# Mutating a minibinder against hemerythrin

The target was hemerythrin from Rhodospirillaceae.

Target sequence: MALIEWKDRMSVGVEALDQDHRRLIDLLNQMHALVRGEACDSTPIDIVRDLIRYTEYHFECEERLMRLGRYPAYEEHVSIHRDIRRRMISFEQKFLEDPAEVHLLPLYDFLADWLMRHILREDQKYRPYLTRDGEAMPNDAA

Starting binder: MSKSEKKKLREKYIEYLKGEAGKTYKEAKKAQKSGDKSKAARLYKRFFRSVEKRMNSIYILELQ

This is the structural model for those sequences.
């Protein structure tokens, strides 16, 4: 049973970004299956490291598209990405230093919650600027 | 915007660890280290239920 099922309302209107989001969701579902005792070729730390690497790849693509689309809140969105990057880097450093002291499962739960809220809230805000359906942007005070 | 909405992600993670899910995980890990396998199993089940409840809450609040 998947922890997160893709719903059409999760779409941000950009196929490449939707594919990235689906991949991140798949990694979270793999972790969920693994910790429930289902067979998996990966360890929990392998999945977390894959999440870290793929999140960085995804952020680079997303930030590039936000810049090209002239998303007015670009800097705020990048700041949100920067916060999660710092957390992931700190986690990886602590794991390399002392793997026994890493709280892997709470980190996974926290990242899953963060990702879902980020896609459903923050990523929806850039949708009009990346899809541009033919009209000039309205005057936006935000 | 409240100051809690502007907190760094590190501070939010620390707060998560102090909450019920984080406490349940720490008790499970402690029971596991002390060799109490049945207590550890019960507490890990409780932790995973909290993960599923949190995700279901997101579906209710954000997708409805």
């Amino acid at each position: 049973m998947a922890l997160i099922e893709w719903k059409d309302r999760m779409s941000v209107g950009v196929e490449a970004l939707d594919q990235d989001h689906r991949r991140l969701i798949d990694l979270l579902n793999q972790m969920h299956a693994l910790v429930r005792g289902e067979a998996c070729d990966s360890t929990p730390i392998d999945i977390v490291r894959d999440l870290i690497r793929y999140t960085e790849y995804h952020f680079e693509c997303e930030e590039r598209l936000m810049r090209l689309g002239r998303y007015p809140a670009y800097e705020e969105h990048v700041s949100i990405h920067r916060d999660i990057r710092r957390r992931m880097i700190s986690f990886e450093q602590k794991f390399l230093e002392d793997p026994a002291e890493v709280h892997l499962l709470p980190l996974y739960d926290f990242l899953a919650d963060w990702l879902m809220r980020h896609i459903l809230r923050e990523d929806q805000k850039y949708r009009p600027y990346l899809t541009r359906d033919g009209e000039a942007m309205p005057n936006d005070a935000a | 915007m409240s100051k809690s909405e502007k907190k760094k992600l590190r501070e939010k993670y620390i707060e998560y660890l102090k909450g019920e899910a984080g406490k349940t995980y720490k008790e499970a890990k402690k029971a596991q280290k002390s060799g109490d396998k049945s207590k550890a199993a019960r507490l890990y089940k409780r932790f995973f239920r909290s993960v599923e409840k949190r995700m279901n809450s997101i579906y209710i609040l954000e997708l409805q």

All structures and binding outcomes here were predicted on a computer, not measured.

## Round 1: I58→V

I58→V was about neutral in the prediction, so the starting binder remained the working design. The mutation trimmed one carbon from a hydrophobic side chain in binder helix 2. Neither version had a reliable placement on the target, leaving no contacts to compare.

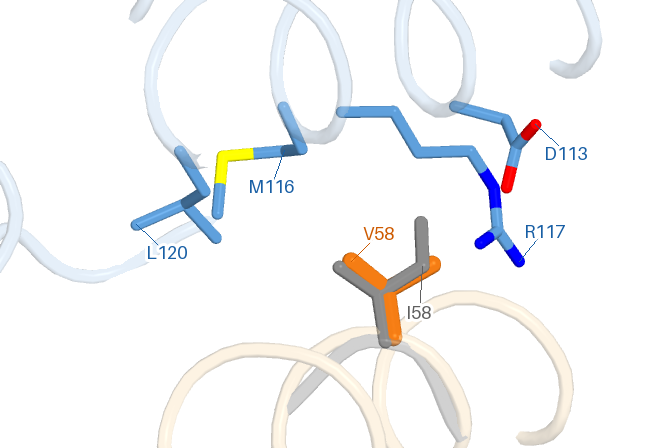
Binder I58→V near target D113, M116, R117 and L120, with the old side chain gray, the new one orange and target residues blue. Only one of the repeated predictions is pictured each time, with dashes for its possible hydrogen bonds; some don't hold up in repeat predictions, and the text doesn't count them.

## Round 2: K29→V and I58→F

The predicted effect of K29→V with I58→F was negative. The pair removed a charge from helix 1 and added an aromatic ring to helix 2. The binder still had no settled position, so contacts could not explain the drop.

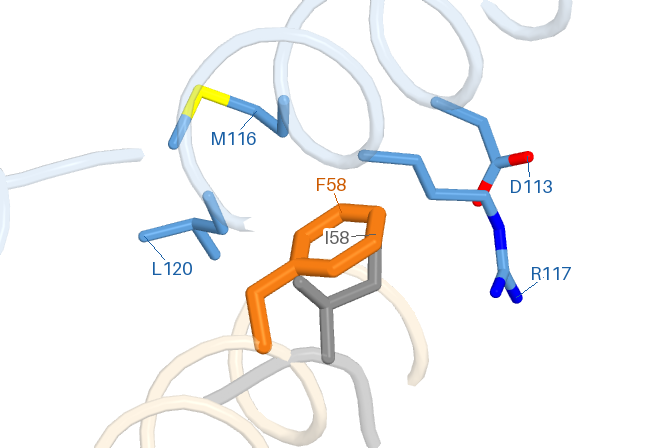
Binder I58→F near target D113, M116, R117 and L120.

## Round 3: F47→L and L63→F

F47→L and L63→F together came out behind in the prediction. Both kept hydrophobic character in helix 2 while changing side-chain shape. With docking uncertain before and after, neither could be singled out.

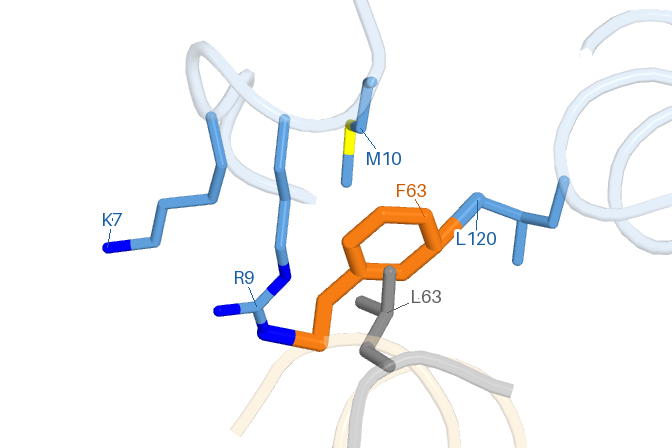
Binder L63→F beside target K7, R9, M10 and L120.

## Round 4: A21→P and E62→K

For A21→P with E62→K, the predicted effect was negative. Proline may have disturbed helix 1, and the charge reversal in helix 2 may have been unfavorable, but there was no trustworthy complex to support either idea.

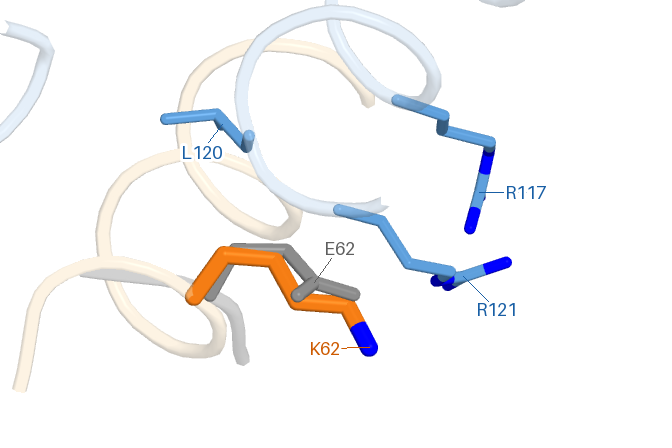
Binder E62→K near target R117, L120 and R121.

## Round 5: E62→F

E62→F came out far ahead in the prediction and became the working design. The binder now had a well-defined position, with F62, near the end of helix 2, resting against target L120 and R121. Leucine and the long stem of arginine both offer nonpolar surface, so the ring plausibly gave the binder a foothold.

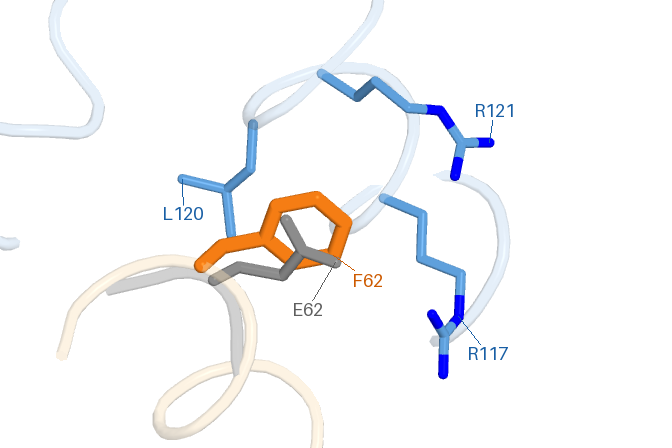
Binder E62→F with target R117, L120 and R121.

## Round 6: L9→F and M55→E

L9→F with M55→E had a large negative predicted effect. In helix 1, binder L9 had touched target D83, I84 and F110, while M55 in helix 2 had lain against target L3, I4, A112 and M116. The variant no longer docked convincingly. Putting a charge on that hydrophobic patch was a likely cause, although the bulkier F9 could also have contributed.

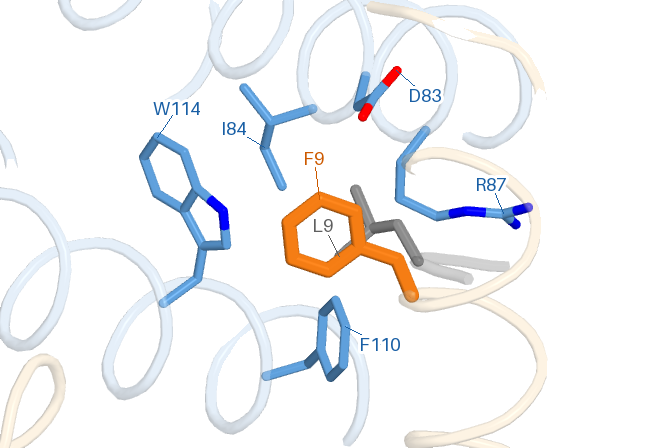
Binder L9→F, overlaid on the working design's pose, with target D83, I84, R87, F110 and W114.

## Round 7: F47→E

F47→E fell far behind in the prediction. The helix 2 ring had leaned on target L105, and with glutamate the binder's placement became uncertain. A carboxylate is a poor partner for leucine, and the nearby target D109 may have repelled it.

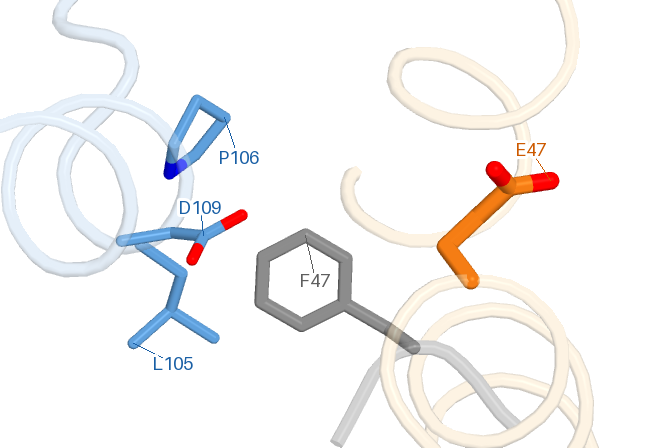
Binder F47→E, overlaid on the working design's pose, with target L105, P106 and D109.

## Round 8: F62→M

The predicted effect of F62→M was negative, so F62 stayed. Methionine kept the contacts with target L120 and R121 and also reached R117. Elsewhere, binder Y25 gained packing and a backbone hydrogen bond with target V102, and the backbone of binder Q64 hydrogen-bonded to target R9, while binder R54 lost its packing on target D113. The contacts did not clearly explain the result, and the added ones brought no net benefit.

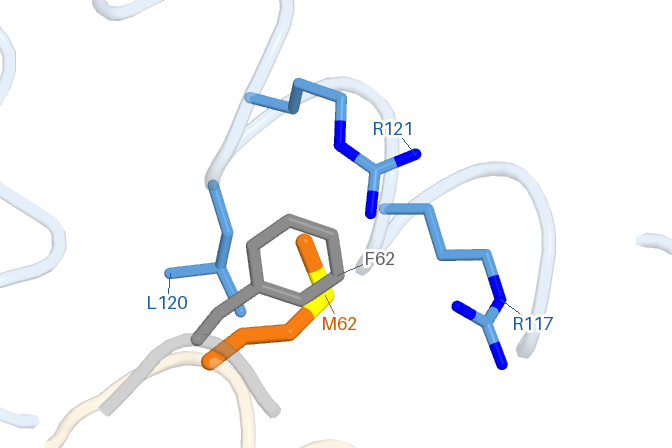
Binder F62→M beside target R117, L120 and R121.

## Round 9: Y25→M and V51→I

Y25→M plus V51→I came out far behind in the prediction. Y25 in helix 1 had covered target H103, L105 and P106, and V51 in helix 2 had touched target D109. No dependable binding mode remained. Losing the broad ring or crowding position 51 could each have been responsible.

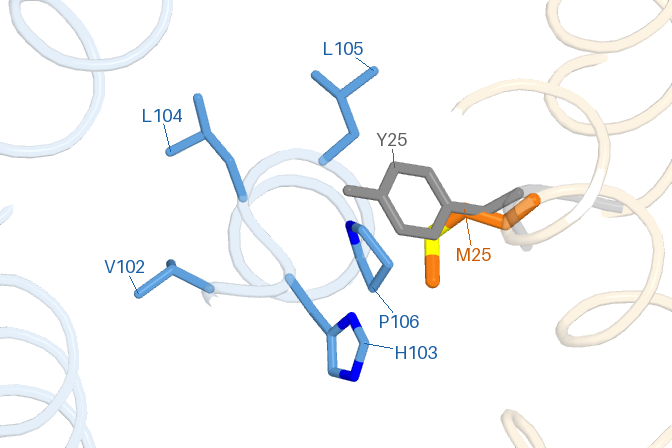
Binder Y25→M, overlaid on the working design's pose, with target V102, H103, L104, L105 and P106.

## Round 10: K29→E

K29→E had a negative predicted effect. From helix 1, the lysine had hydrogen-bonded to the backbone of target A100, whereas glutamate made no lasting contact. A carboxylate cannot donate a hydrogen bond to a backbone carbonyl, which probably accounted for some of the loss.

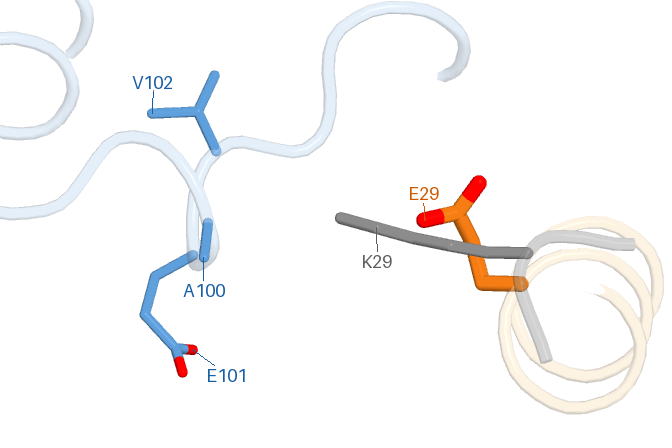
Binder K29→E near target A100, E101 and V102.

## Round 11: Q32→V and F62→E

Q32→V with F62→E came out ahead in the prediction, and both were carried forward. Q32 in helix 1 had made no consistent contact, but valine met target V102, a natural hydrophobic pairing. E62 still touched target L120 and formed a salt bridge with R121.

The binder also shifted. Its L9 left target D83, I84 and F110 for R87, its E5 paired with target R86, and its K12 came near the like-charged R87.

This round's gain could not be divided between the mutations. However, restoring E62 left V32 as the only difference from the starting binder, which had never docked reliably. V32 therefore appeared to secure a pose in which the glutamate could be useful.

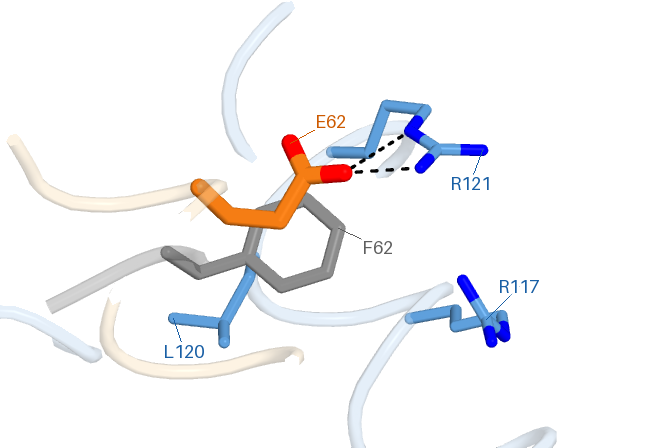
Binder F62→E with target R117, L120 and R121.

## Round 12: T24→V

The predicted effect of T24→V was strongly negative. T24 in helix 1 had no regular partner on the target, yet swapping its hydroxyl for a methyl left the complex poorly defined. Contacts did not explain this, though an effect on the binder's own fold was possible.

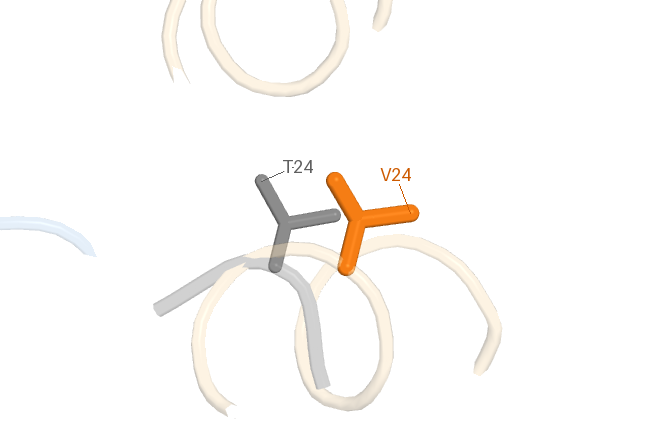
Binder T24→V, with no target residue close enough to draw.

## Round 13: E5→Q and F47→D

E5→Q and F47→D left the binder far behind in the prediction, without a credible pose. E5 in helix 1 had formed a salt bridge with target R86, and F47 had rested on target L105 and D109. The result echoed the earlier acid at position 47, but neutralizing E5 may have added to the loss.

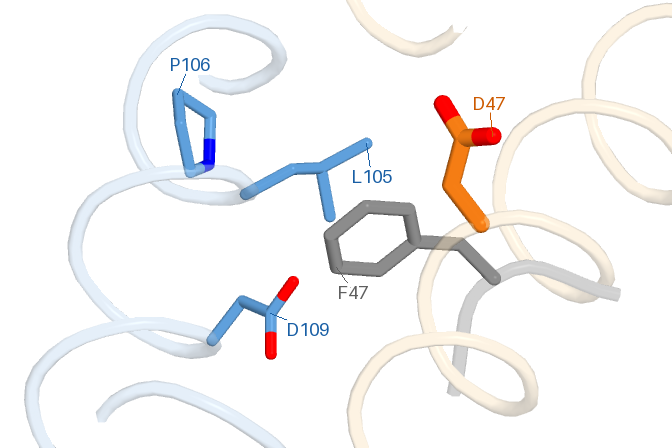
Binder F47→D, overlaid on the working design's pose, with target L105, P106 and D109.

## Round 14: E62→M

E62→M had a large negative predicted effect. Glutamate had combined packing on target L120 with a salt bridge to R121. Methionine could not supply the charge, and the docking became unreliable. It had now trailed both phenylalanine and glutamate, in different backgrounds, suggesting that a flexible neutral chain replaced neither a broad ring nor an ion pair.

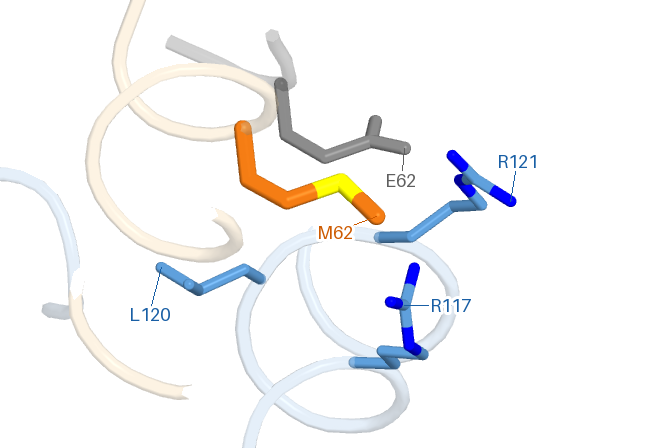
Binder E62→M beside target R117, L120 and R121.

## Round 15: L63→K

With L63→K, the binder came out far behind in the prediction. The leucine at the tip of helix 2 had lain against target R9, and the lysine variant had no clear placement. It probably traded nonpolar packing for repulsion between positive charges.

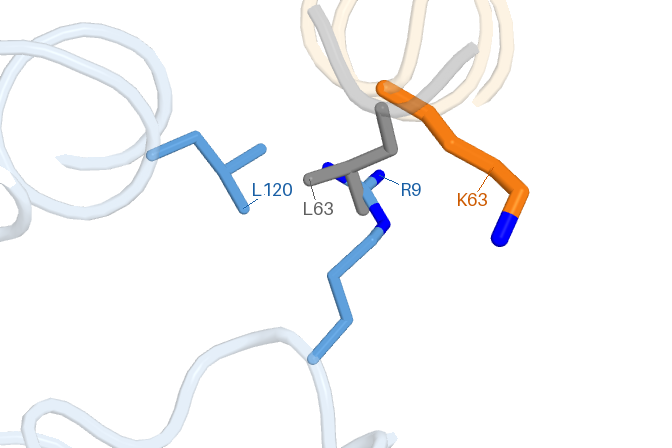
Binder L63→K near target R9 and L120.

## Round 16: F47→I

The predicted effect of F47→I was sharply negative. The ring had spanned target L105 and D109, and isoleucine did not sustain a defined complex. Since no charge was introduced, the position seemed to need phenylalanine's size or flat shape as well as its hydrophobicity.

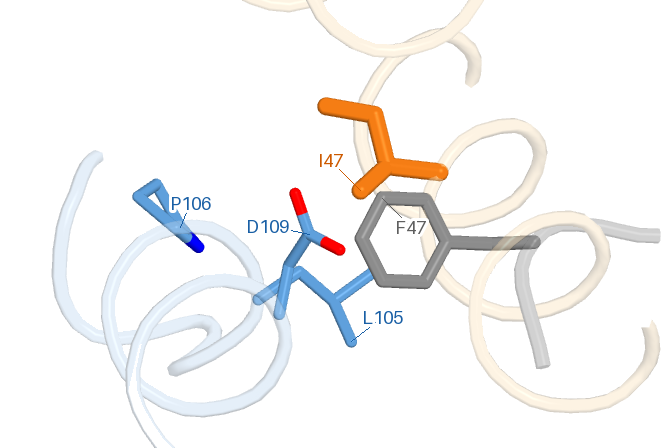
Binder F47→I with target L105, P106 and D109.

## Round 17: M55→S

M55→S finished far behind in the prediction. Methionine had stretched across target A112, D113 and M116, and with serine the binder lost its settled position. The short polar side chain likely left that patch uncovered. This lone mutation supported the suspicion from round 6 that M55 mattered.

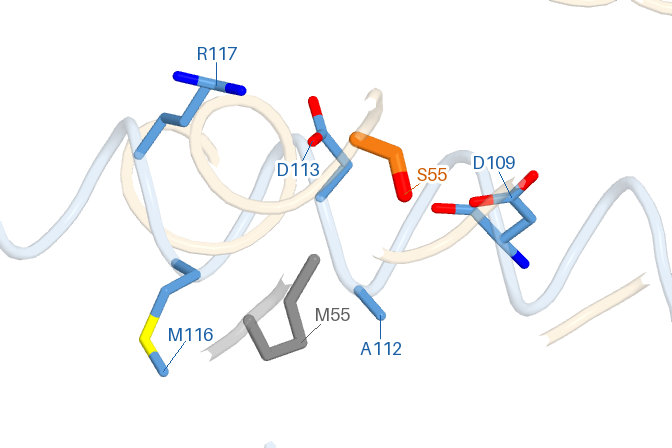
Binder M55→S, overlaid on the working design's pose, with target D109, A112, D113, M116 and R117.

## Round 18: Y13→F and F47→I

Y13→F with F47→I had a strongly negative predicted effect. Y13 in helix 1 had only grazed target K94, whereas F47 had sat on target L105 and D109. The complex again became uncertain. F47→I had done this by itself, so little could be learned about removing the tyrosine hydroxyl.

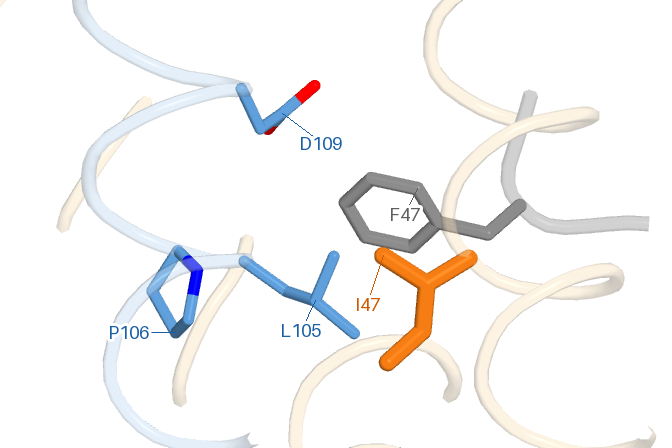
Binder F47→I beside target L105, P106 and D109.

## Round 19: S57→A

S57→A came out ahead in the prediction and was kept. Neither residue at this helix 2 position made a persistent target contact. Nearby, binder R54 gained a hydrogen bond to the backbone of target D109, while binder E5, L9 and K12 lost their interactions with target R86 and R87. Alanine favors helices more than serine does, so it may have helped indirectly by steadying helix 2.

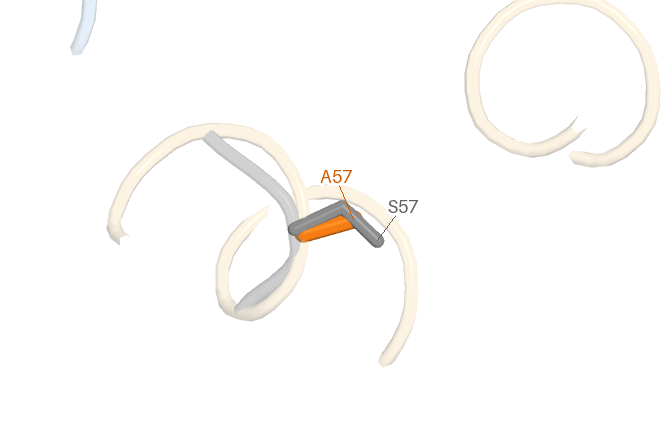
Binder S57→A, with no target residue near enough to show.

## The resulting design

The best design overall came from round 19. It differed from the start only by Q32→V and S57→A, yet was far ahead in predicted binding and had a confidently modelled interface.

Final binder: MSKSEKKKLREKYIEYLKGEAGKTYKEAKKAVKSGDKSKAARLYKRFFRSVEKRMNAIYILELQ

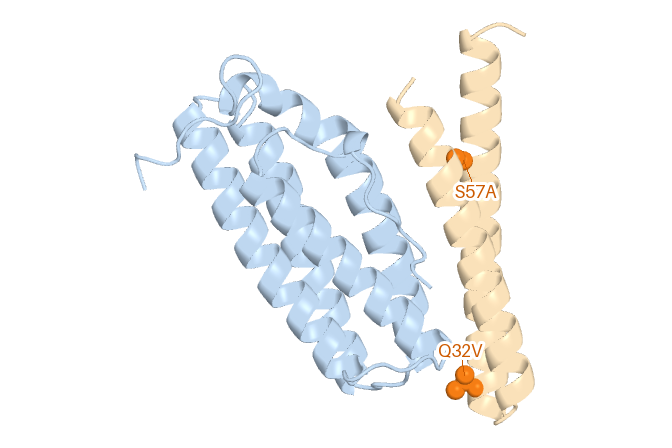
The whole final complex, with the target pale blue, the binder pale orange and side chains that differ from the start as orange spheres.

## What this target wants from a binder

The predictions favored hydrophobic and aromatic coverage of the target surface around V102, L105 and P106. Binder V32 met V102, Y25 covered all three and hydrogen-bonded to H103, and K29 lay along V102 and H103. F47 rested on L105 and D109, and no variant replacing it kept up. Binder Y44 and F48 extended the patch toward target V35, with F48 also reaching L3, H32, R36 and Y108, although neither binder residue was ever mutated.

Further along helix 2, the models favored a long nonpolar side chain at binder 55, over target A112, D113 and M116. Binder I58 packed against target M116 and R117, Y59 against K7 and L120, and L63 against R9 and L120. Complementary charges accompanied this packing: binder R54 paired with target D109 and D113, and binder E62 with target R117 and R121. Phenylalanine also served at 62, in a design without V32.

The predictions disfavored acids or isoleucine at binder 47, serine at 55, glutamate at 29, methionine at 62 and lysine at 63. Positions away from the target mattered too: the models preferred threonine to valine at binder 24, and alanine to serine at 57.